Interviewer: The target is a four-helix bundle protein from an Acidobacteriota bacterium, and the site mixes greasy side chains with charges of both signs. How does an antibody Fv cover the former while satisfying the latter?

The target sequence is: MAILTDLVVWQLADELRNEVFRLVGAERVHGDFRFRDQIRSAVSGVAANIAEGYGRRSHAEFARFLDFAMGSLRETENWLLDGAARGYWTSKQTSSAKLLCKRLTVALNNLRKYLRSTQTP

The starting Fv is: VH: EVQLVESGGGLVQPGGSLRLSCAASGFTSSDYFDHWVRQAPGKGLEWVAYIFTDVDETSYADSVKGRFTISADTSKNTAYLQMNSLRAEDTAVYYCAREDLNAGVNSVGALQYWGQGTLVTVSS VL: DIQMTQSPSSLSASVGDRVTITCRASQSIRNFLAWYQQKPGKAPKLLIYSASSLQSGVPSRFSGSRSGTDFTLTISSLQPEDFATYYCQQQSTTDTSTFGQGTKVEIK

The two are predicted to dock like this:
């Protein structure tokens, strides 16, 4: 049986979550509870929406949840920029997270395109 | 038809510098990484560096950090590898390779396109 | 860095044989592993990506699989054009990438 954790988009989302959690573990971020809460929620929403869509019966429903995952991903990217502007991280320190965001953006788009191409009209 | 063509290889003395070029043609504009991979004579493949075009995100193998710089000029569809402080162990065929993020649903980090390589010899 | 240990370093086989090459990662790399074929004097050619996905244009006799950190390339019935050196590659999602040492597949 195929399982959620074998999906490339889920694996990338999980790596991004781990990287963001590492970034917000920095001492400079520690006391900013609202910022930490917001970025953790956004990045967790990426994998959560992939998981929700994976459990749906149709490709159309799955694709819709990939759109929601993309929204959470864009929110995560915005919080990464905001954290850098707040002085929590250097550009170098966020490079792994930025790279994962780009890879995941393309992977989500590719999966969404695939799901739409295999739907019966 | 897509093509990658390396140039700039040659003979150089230890401590010298050399700049390699990787000219890309036939690719549609999309999301890609350009990589350098080298192979010493009779040896296996060694990943060297990548650049994500348009965002100036780079990464290097430990063996070349501080000595090599990867860059790109997207207006010319060309990636470069500036090699400084060259050592005998840098002697290799240098391949450029392209990671096309749009190659398939599960395509992640795989090198779909390769040039034919350019030889760099570092010798007294 | 993640180390990729490839085995065997070489093997001899006949046309028609089933050939198995293994690659072990020093830590979890999920499914992010690719396999390449390289013939003398030529650039490598991608065969398998993401552990088990067959690259377009690659014959179906090639397959890849994963068990934990152990990855396997299988050639179900070796053909004359399959005598080559094979490499695994850890497909980095963030920072660096690593190749295995290679497996040379020779006649007999």
């Amino acid at each position: 049986m195929a399982i959620l954790t074998d999906l490339v988009v889920w694996q990338l989302a999980d790596e991004l979550r781990n990287e963001v959690f590492r970034l917000v573990g920095a001492e400079r971020v520690h006391g900013d509870f609202r910022f930490r809460d917001q970025i953790r929620s956004a990045v967790s929403g990426v994998a959560a929406n992939i998981a929700e869509g994976y459990g749906r019966r149709s490709h159309a429903e799955f694709a819709r949840f990939l759109d929601f995952a993309m929204g959470s991903l864009r929110e995560t990217e915005n919080w990464l920029l905001d954290g850098a502007a707040r002085g929590y991280w250097t550009s170098k320190q966020t490079s792994s997270a930025k790279l994962l965001c780009k890879r995941l953006t393309v992977a989500l788009n590719n999966l969404r395109k695939y799901l739409r191409s295999t739907q019966t009209p | 038809e897509v093509q990658l063509v390396e140039s700039g290889g040659g003979l150089v003395q230890p401590g010298g510098s050399l700049r390699l070029s990787c000219a890309a043609s036939g690719f549609t504009s999309s999301d890609y990484f350009d990589h350098w991979v080298r192979q010493a004579p009779g040896k296996g493949l060694e990943w060297v560096a990548y650049i994500f075009t348009d965002v100036d995100e780079t990464s290097y193998a430990d063996s070349v950090k501080g000595r090599f710089t990867i860059s790109a000029d997207t207006s010319k569809n060309t990636a470069y590898l500036q090699m400084n402080s060259l050592r005998a162990e840098d002697t290799a065929v240098y391949y450029c390779a392209r990671e096309d993020l749009n190659a398939g649903v599960n395509s992640v980090g795989a090198l779909q396109y390769w040039g034919q390589g350019t030889l760099v010899t570092v010798s007294s | 860095d993640i180390q990729m240990t490839q085995s065997p370093s070489s093997l001899s086989a006949s046309v028609g044989d089933r050939v198995t090459i293994t690659c072990r990662a020093s830590q979890s790399i999920r499914n992010f592993l690719a396999w390449y074929q390289q013939k003398p004097g030529k650039a490598p050619k991608l065969l398998i990506y993401s552990a088990s996905s067959l690259q377009s244009g690659v014959p179906s006799r090639f397959s890849g699989s994963r068990s934990g950190t152990d990855f396997t390339l299988t050639i179900s019935s070796l053909q004359p054009e399959d005598f080559a050196t094979y490499y695994c590659q850890q497909q980095s999602t963030t920072d660096t990438s690593t190749f295995g040492q290679g497996t040379k597949v020779e006649i007999k």

Designer: That takes matching shape as well as charge. All structures and binding changes here are computed, not measured. Numbering runs sequentially along each chain, and residues without a heavy-chain or light-chain label are the target's.

Interviewer: What happens with heavy-chain Y50L+L101W?

Designer: Heavy-chain Y50, in CDR-H2, rests on L99. Heavy-chain L101, in CDR-H3, touches V106, and its backbone hydrogen-bonds to N110. Predicted affinity decreases. The new leucine hardly reaches L99, the tryptophan lies against N110 and K113, and heavy-chain D31 loses its salt bridge to K102. Either size mismatch could be responsible.

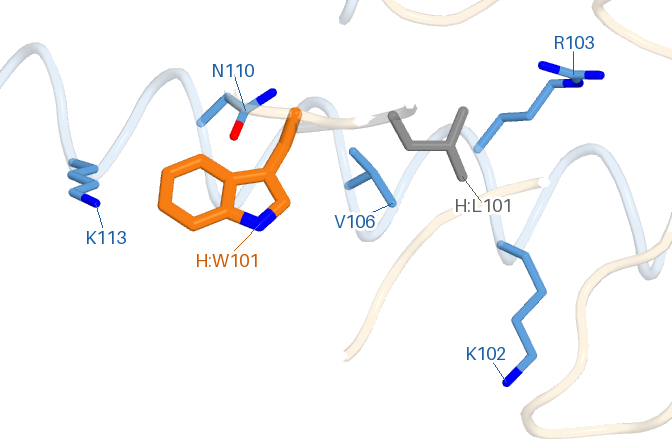
Heavy-chain L101W near V106, N110 and K113, with the old side chain gray, the new one orange and target residues blue. In every panel, a dashed line is a polar contact in that particular model; a bond that most other predictions lack is treated as absent in the text.

Interviewer: And light-chain F32N+T94I?

Designer: The CDR-L1 phenylalanine covers Q11 and L12, and the CDR-L3 threonine meets S96 and L100. The pair is predicted to be harmless but no gain, so the start remains the incumbent. Asparagine hydrogen-bonds to Q11 and isoleucine keeps L100, perhaps offsetting the lost ring.

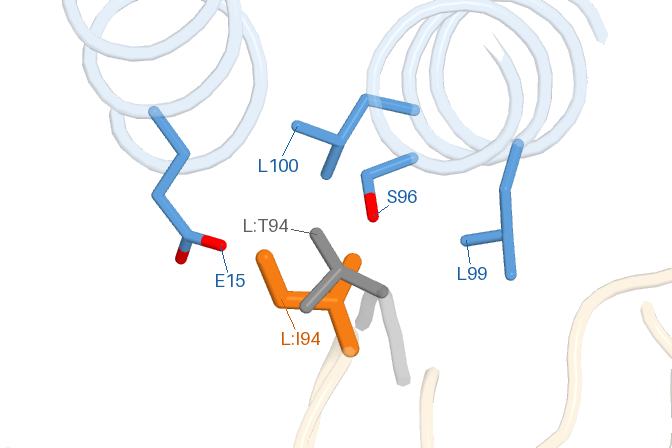
Light-chain T94I near S96, L99 and L100.

Interviewer: What about heavy-chain E99W+N102T, both in CDR-H3?

Designer: The glutamate forms a salt bridge with R103, while the asparagine only grazes V106 and N110. The predicted effect is strongly negative, and no reliable binding arrangement emerges. Replacing the arginine's charge partner with a bulky ring is a plausible cause, though untested alone.

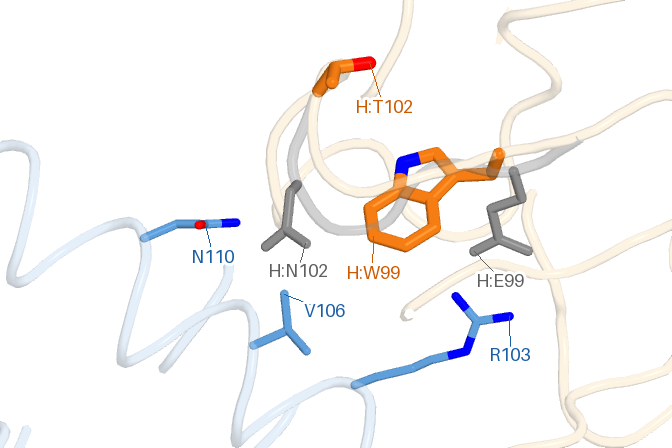
Heavy-chain E99W+N102T overlaid on the earlier design's pose, near R103, V106 and N110.

Interviewer: How does heavy-chain F33Q+F52L fare?

Designer: Heavy-chain F33, in CDR-H1, lies against L99 and R103, and heavy-chain F52, in CDR-H2, against K102. Predicted affinity falls. Leucine still reaches K102, but glutamine only skims L99 and R103. Removing both rings probably leaves this patch poorly covered.

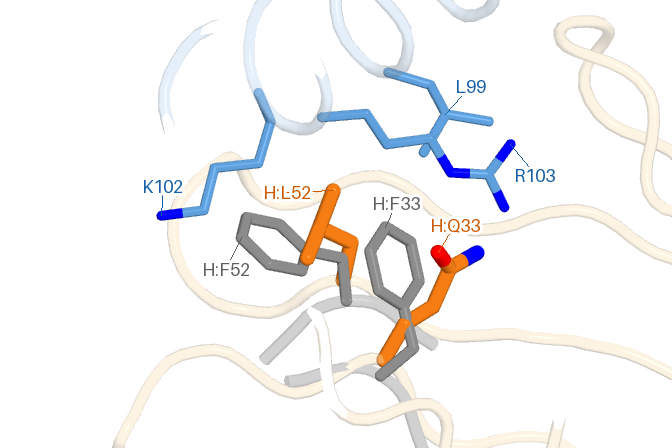
Heavy-chain F33Q+F52L near L99, K102 and R103.

Interviewer: What of heavy-chain L101I + light-chain R30S?

Designer: The leucine sits against V106. The arginine, in CDR-L1, touches Q11 and forms salt bridges with D14 and E15. This is predicted to be very harmful, with no dependable pose. Serine may be too short to span that patch, or isoleucine's branching may disturb CDR-H3.

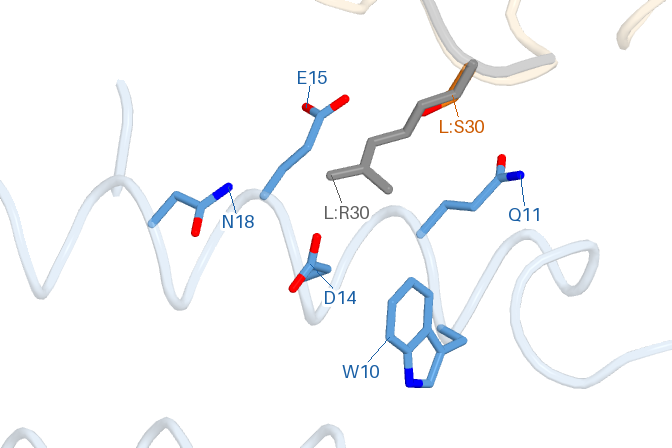
Light-chain R30S overlaid on the earlier design's pose, near Q11, D14 and E15.

Interviewer: And heavy-chain L101D+N106Q?

Designer: These CDR-H3 residues contact V106 and V8, respectively. Predicted affinity decreases sharply, and the Fv again cannot be placed with confidence. A carboxylate beside a valine may be costly, but the longer glutamine could contribute too.

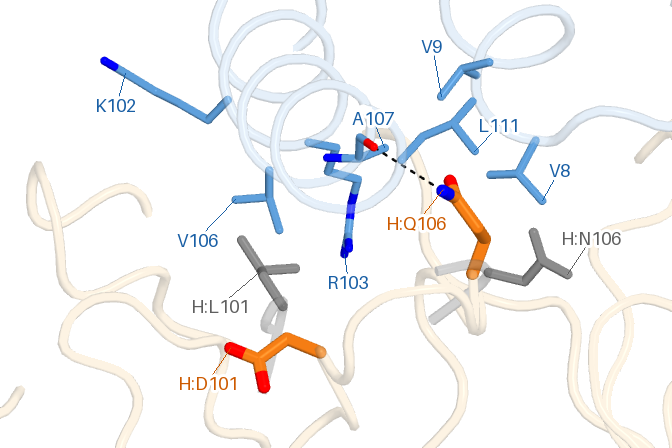
Heavy-chain L101D+N106Q near V8, R103 and V106.

Interviewer: What does heavy-chain E57H+A103Y do?

Designer: The CDR-H2 glutamate touches S95 and pairs with K98, while the CDR-H3 alanine has no lasting target contact. The predicted effect is positive, and this becomes the incumbent. Histidine hydrogen-bonds to S95 and leans on L99, a combination that may outweigh the lost salt bridge. The tyrosine makes no stable contact, though it could act indirectly.

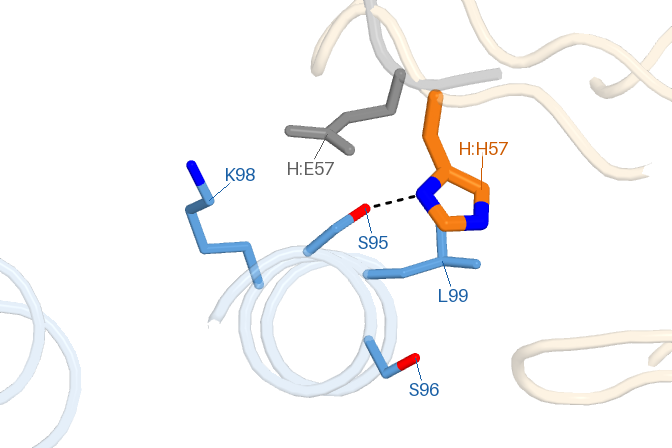
Heavy-chain E57H near S95, K98 and L99.

Interviewer: From there, heavy-chain D31L+F52Q?

Designer: The CDR-H1 aspartate pairs with K102 and touches V106, and the phenylalanine now covers L99 and K102. Predicted affinity drops steeply. Leucine contacts K102 without answering its charge, and glutamine retains only L99. The lysine probably prefers an acid at its tip and a ring along its stem.

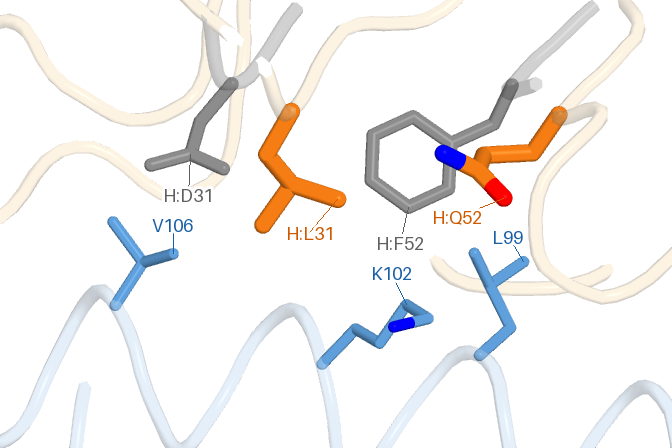
Heavy-chain D31L+F52Q near L99, K102 and V106.

Interviewer: How about heavy-chain F33L + light-chain R30Y?

Designer: The phenylalanine meets L99 and R103, and the arginine bridges to D14 and E15. The pair is predicted to be helpful, and both changes carry forward. Leucine keeps L99, while tyrosine lies along Q11 and D14, hydrogen-bonding to the latter. A large polar ring can apparently replace the positive charge, though the credit cannot be divided.

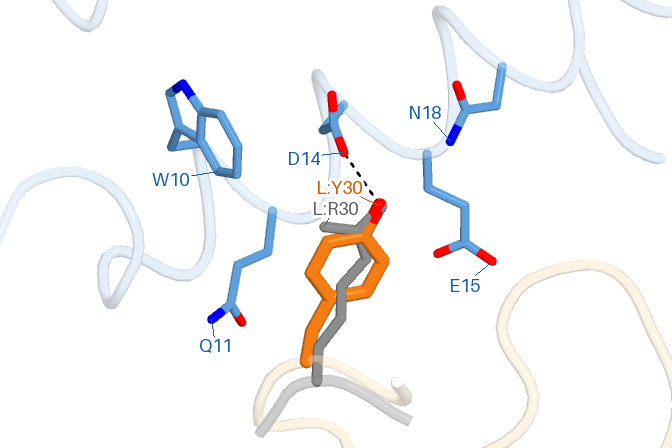
Light-chain R30Y near Q11, D14 and E15.

Interviewer: What comes of heavy-chain L101E+N106G?

Designer: In this incumbent the leucine rests against R103 and the asparagine against V8. Predicted affinity is much lower. Glutamate forms no salt bridge and merely brushes K102 and V106, while glycine nearly loses V8. Every round replacing this leucine has fared worse, suggesting that its shape matters, although another change always accompanies it.

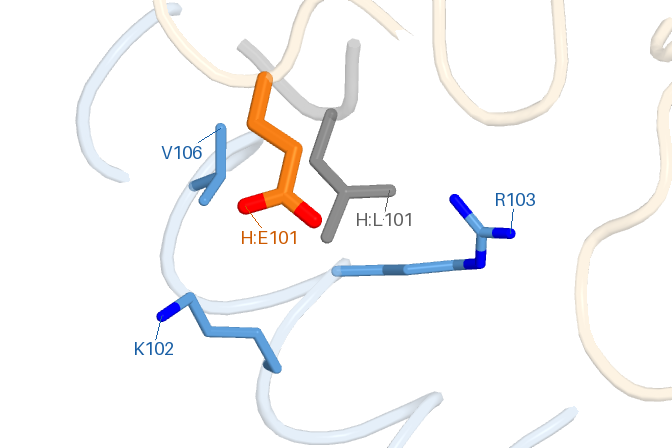
Heavy-chain L101E near K102, R103 and V106.

Interviewer: And heavy-chain S30D + light-chain N31T?

Designer: The CDR-H1 serine has no persistent target contact. The CDR-L1 asparagine hydrogen-bonds to D6's backbone and, through its own backbone, to Q11. Predicted affinity increases, giving a new incumbent. Threonine touches and hydrogen-bonds to Q11, while the aspartate holds no contact. These contacts do not clearly explain the gain.

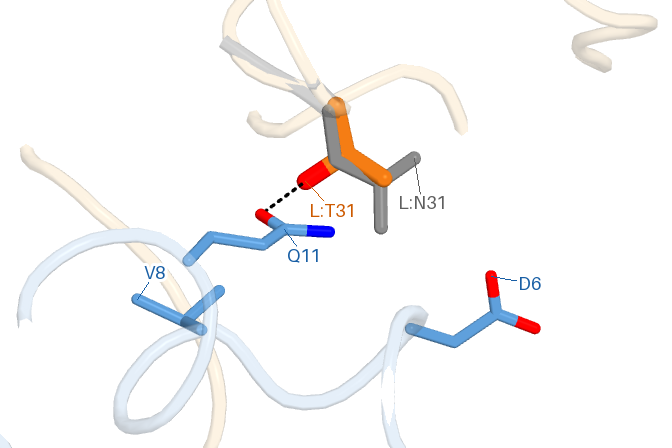
Light-chain N31T near D6, V8 and Q11.

Interviewer: What about heavy-chain F52W + light-chain F32R?

Designer: The heavy-chain ring covers L99 and K102, and the light-chain ring Q11 and L12. The predicted effect is negative. Tryptophan adds K98, and arginine gives up L12 but bonds to Q11 and E15. Meanwhile CDR-H3 loses its contact with Y114 and hydrogen bonds to N110 and V8's backbone, so the larger residues may shift the whole fit.

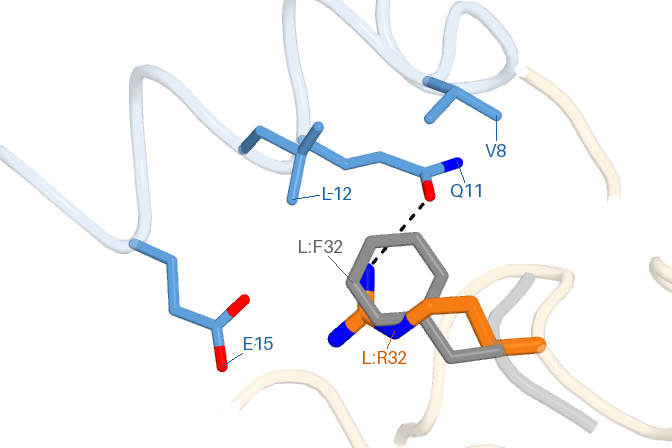
Light-chain F32R near Q11, L12 and E15.

Interviewer: How does light-chain T31S+T93Q compare?

Designer: The first threonine bonds to Q11. The second, in CDR-L3, touches L12 and hydrogen-bonds to E15 and, by its backbone, to R103. Predicted affinity is about level, and the incumbent stays. Serine preserves bonding to Q11, while glutamine only rests against E15. A new hydrogen bond from light-chain T94 to E15 may compensate.

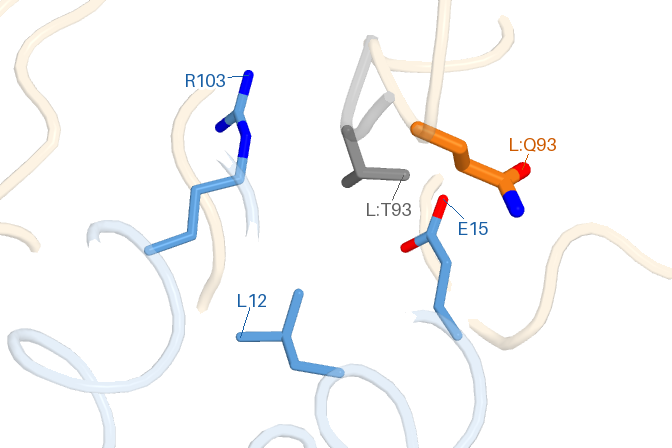
Light-chain T93Q near L12, E15 and R103.

Interviewer: And heavy-chain V55T+N102Y?

Designer: The CDR-H2 valine leans on K98, and the asparagine now touches V106 and hydrogen-bonds to N110. These changes are predicted to be harmful. Threonine scarcely meets K98, tyrosine keeps V106 without the N110 bond, and heavy-chain V105 loses L111 and Y114. The asparagine may help seat CDR-H3, though neither change is isolated.

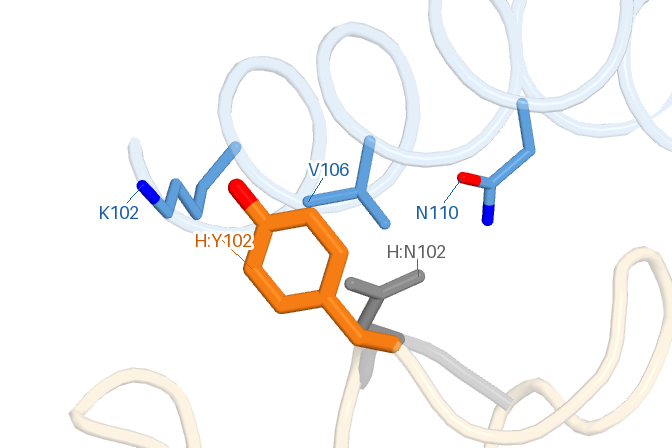
Heavy-chain N102Y near K102, V106 and N110.

Interviewer: What does heavy-chain D54A+S107T bring?

Designer: The CDR-H2 aspartate just brushes K102, as the CDR-H3 serine does V8. The predicted effect is neutral, so neither change is kept. Alanine makes no lasting contact and threonine remains marginal, suggesting that both positions contribute little here.

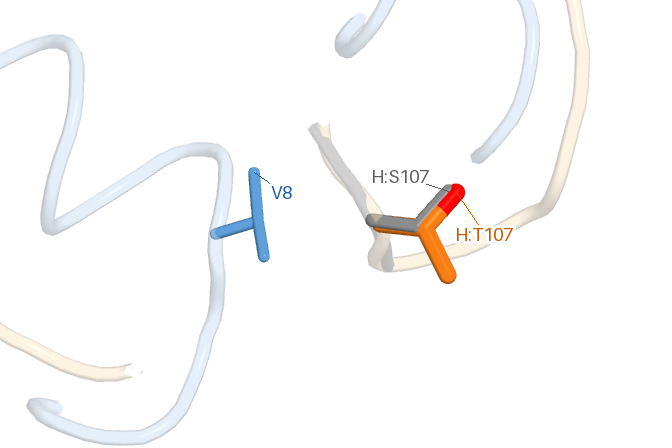
Heavy-chain S107T near V8.

Interviewer: Which design comes out best overall?

Designer: The one with heavy-chain S30D+F33L+E57H+A103Y and light-chain R30Y+N31T. Its predicted binding is far better than the start's, and its modelled interface is confident.

Its sequence is: VH: EVQLVESGGGLVQPGGSLRLSCAASGFTSDDYLDHWVRQAPGKGLEWVAYIFTDVDHTSYADSVKGRFTISADTSKNTAYLQMNSLRAEDTAVYYCAREDLNYGVNSVGALQYWGQGTLVTVSS VL: DIQMTQSPSSLSASVGDRVTITCRASQSIYTFLAWYQQKPGKAPKLLIYSASSLQSGVPSRFSGSRSGTDFTLTISSLQPEDFATYYCQQQSTTDTSTFGQGTKVEIK

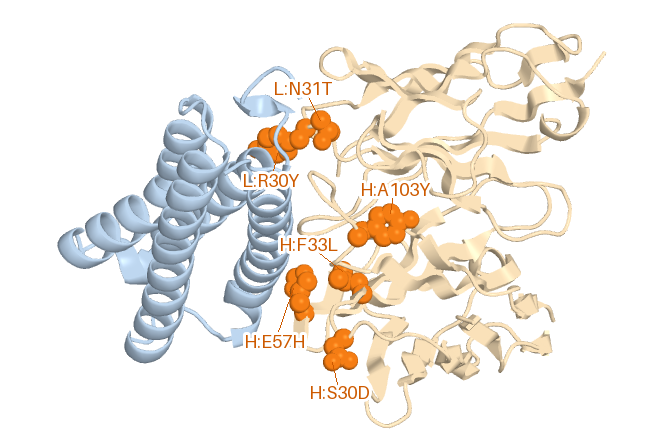
The final complex, with the target pale blue, the binder pale orange and side chains that differ from the start as orange spheres.

Interviewer: So what does this target want from a binder?

Designer: Allowing for the paired changes, the predictions favor nonpolar cover for L99 from heavy-chain L33, Y50 and F52, with heavy-chain H57 also bonding to S95. They favor acids at heavy-chain D31 and E99, opposite K102 and R103. In CDR-H3, they favor heavy-chain L101 against R103, heavy-chain N102 bonding to N110, and heavy-chain N106 beside V8. Around Q11 and D14, they favor a large hydrogen-bonding residue such as light-chain Y30, with a small hydroxyl-bearing neighbor such as light-chain T31.

They disfavor removing those acids, replacing heavy-chain F52 or L101, and adding bulk or charge simply to gain contacts. Salt bridges need judging individually, since those to K98, D14 and E15 are given up in rounds where predicted affinity rises.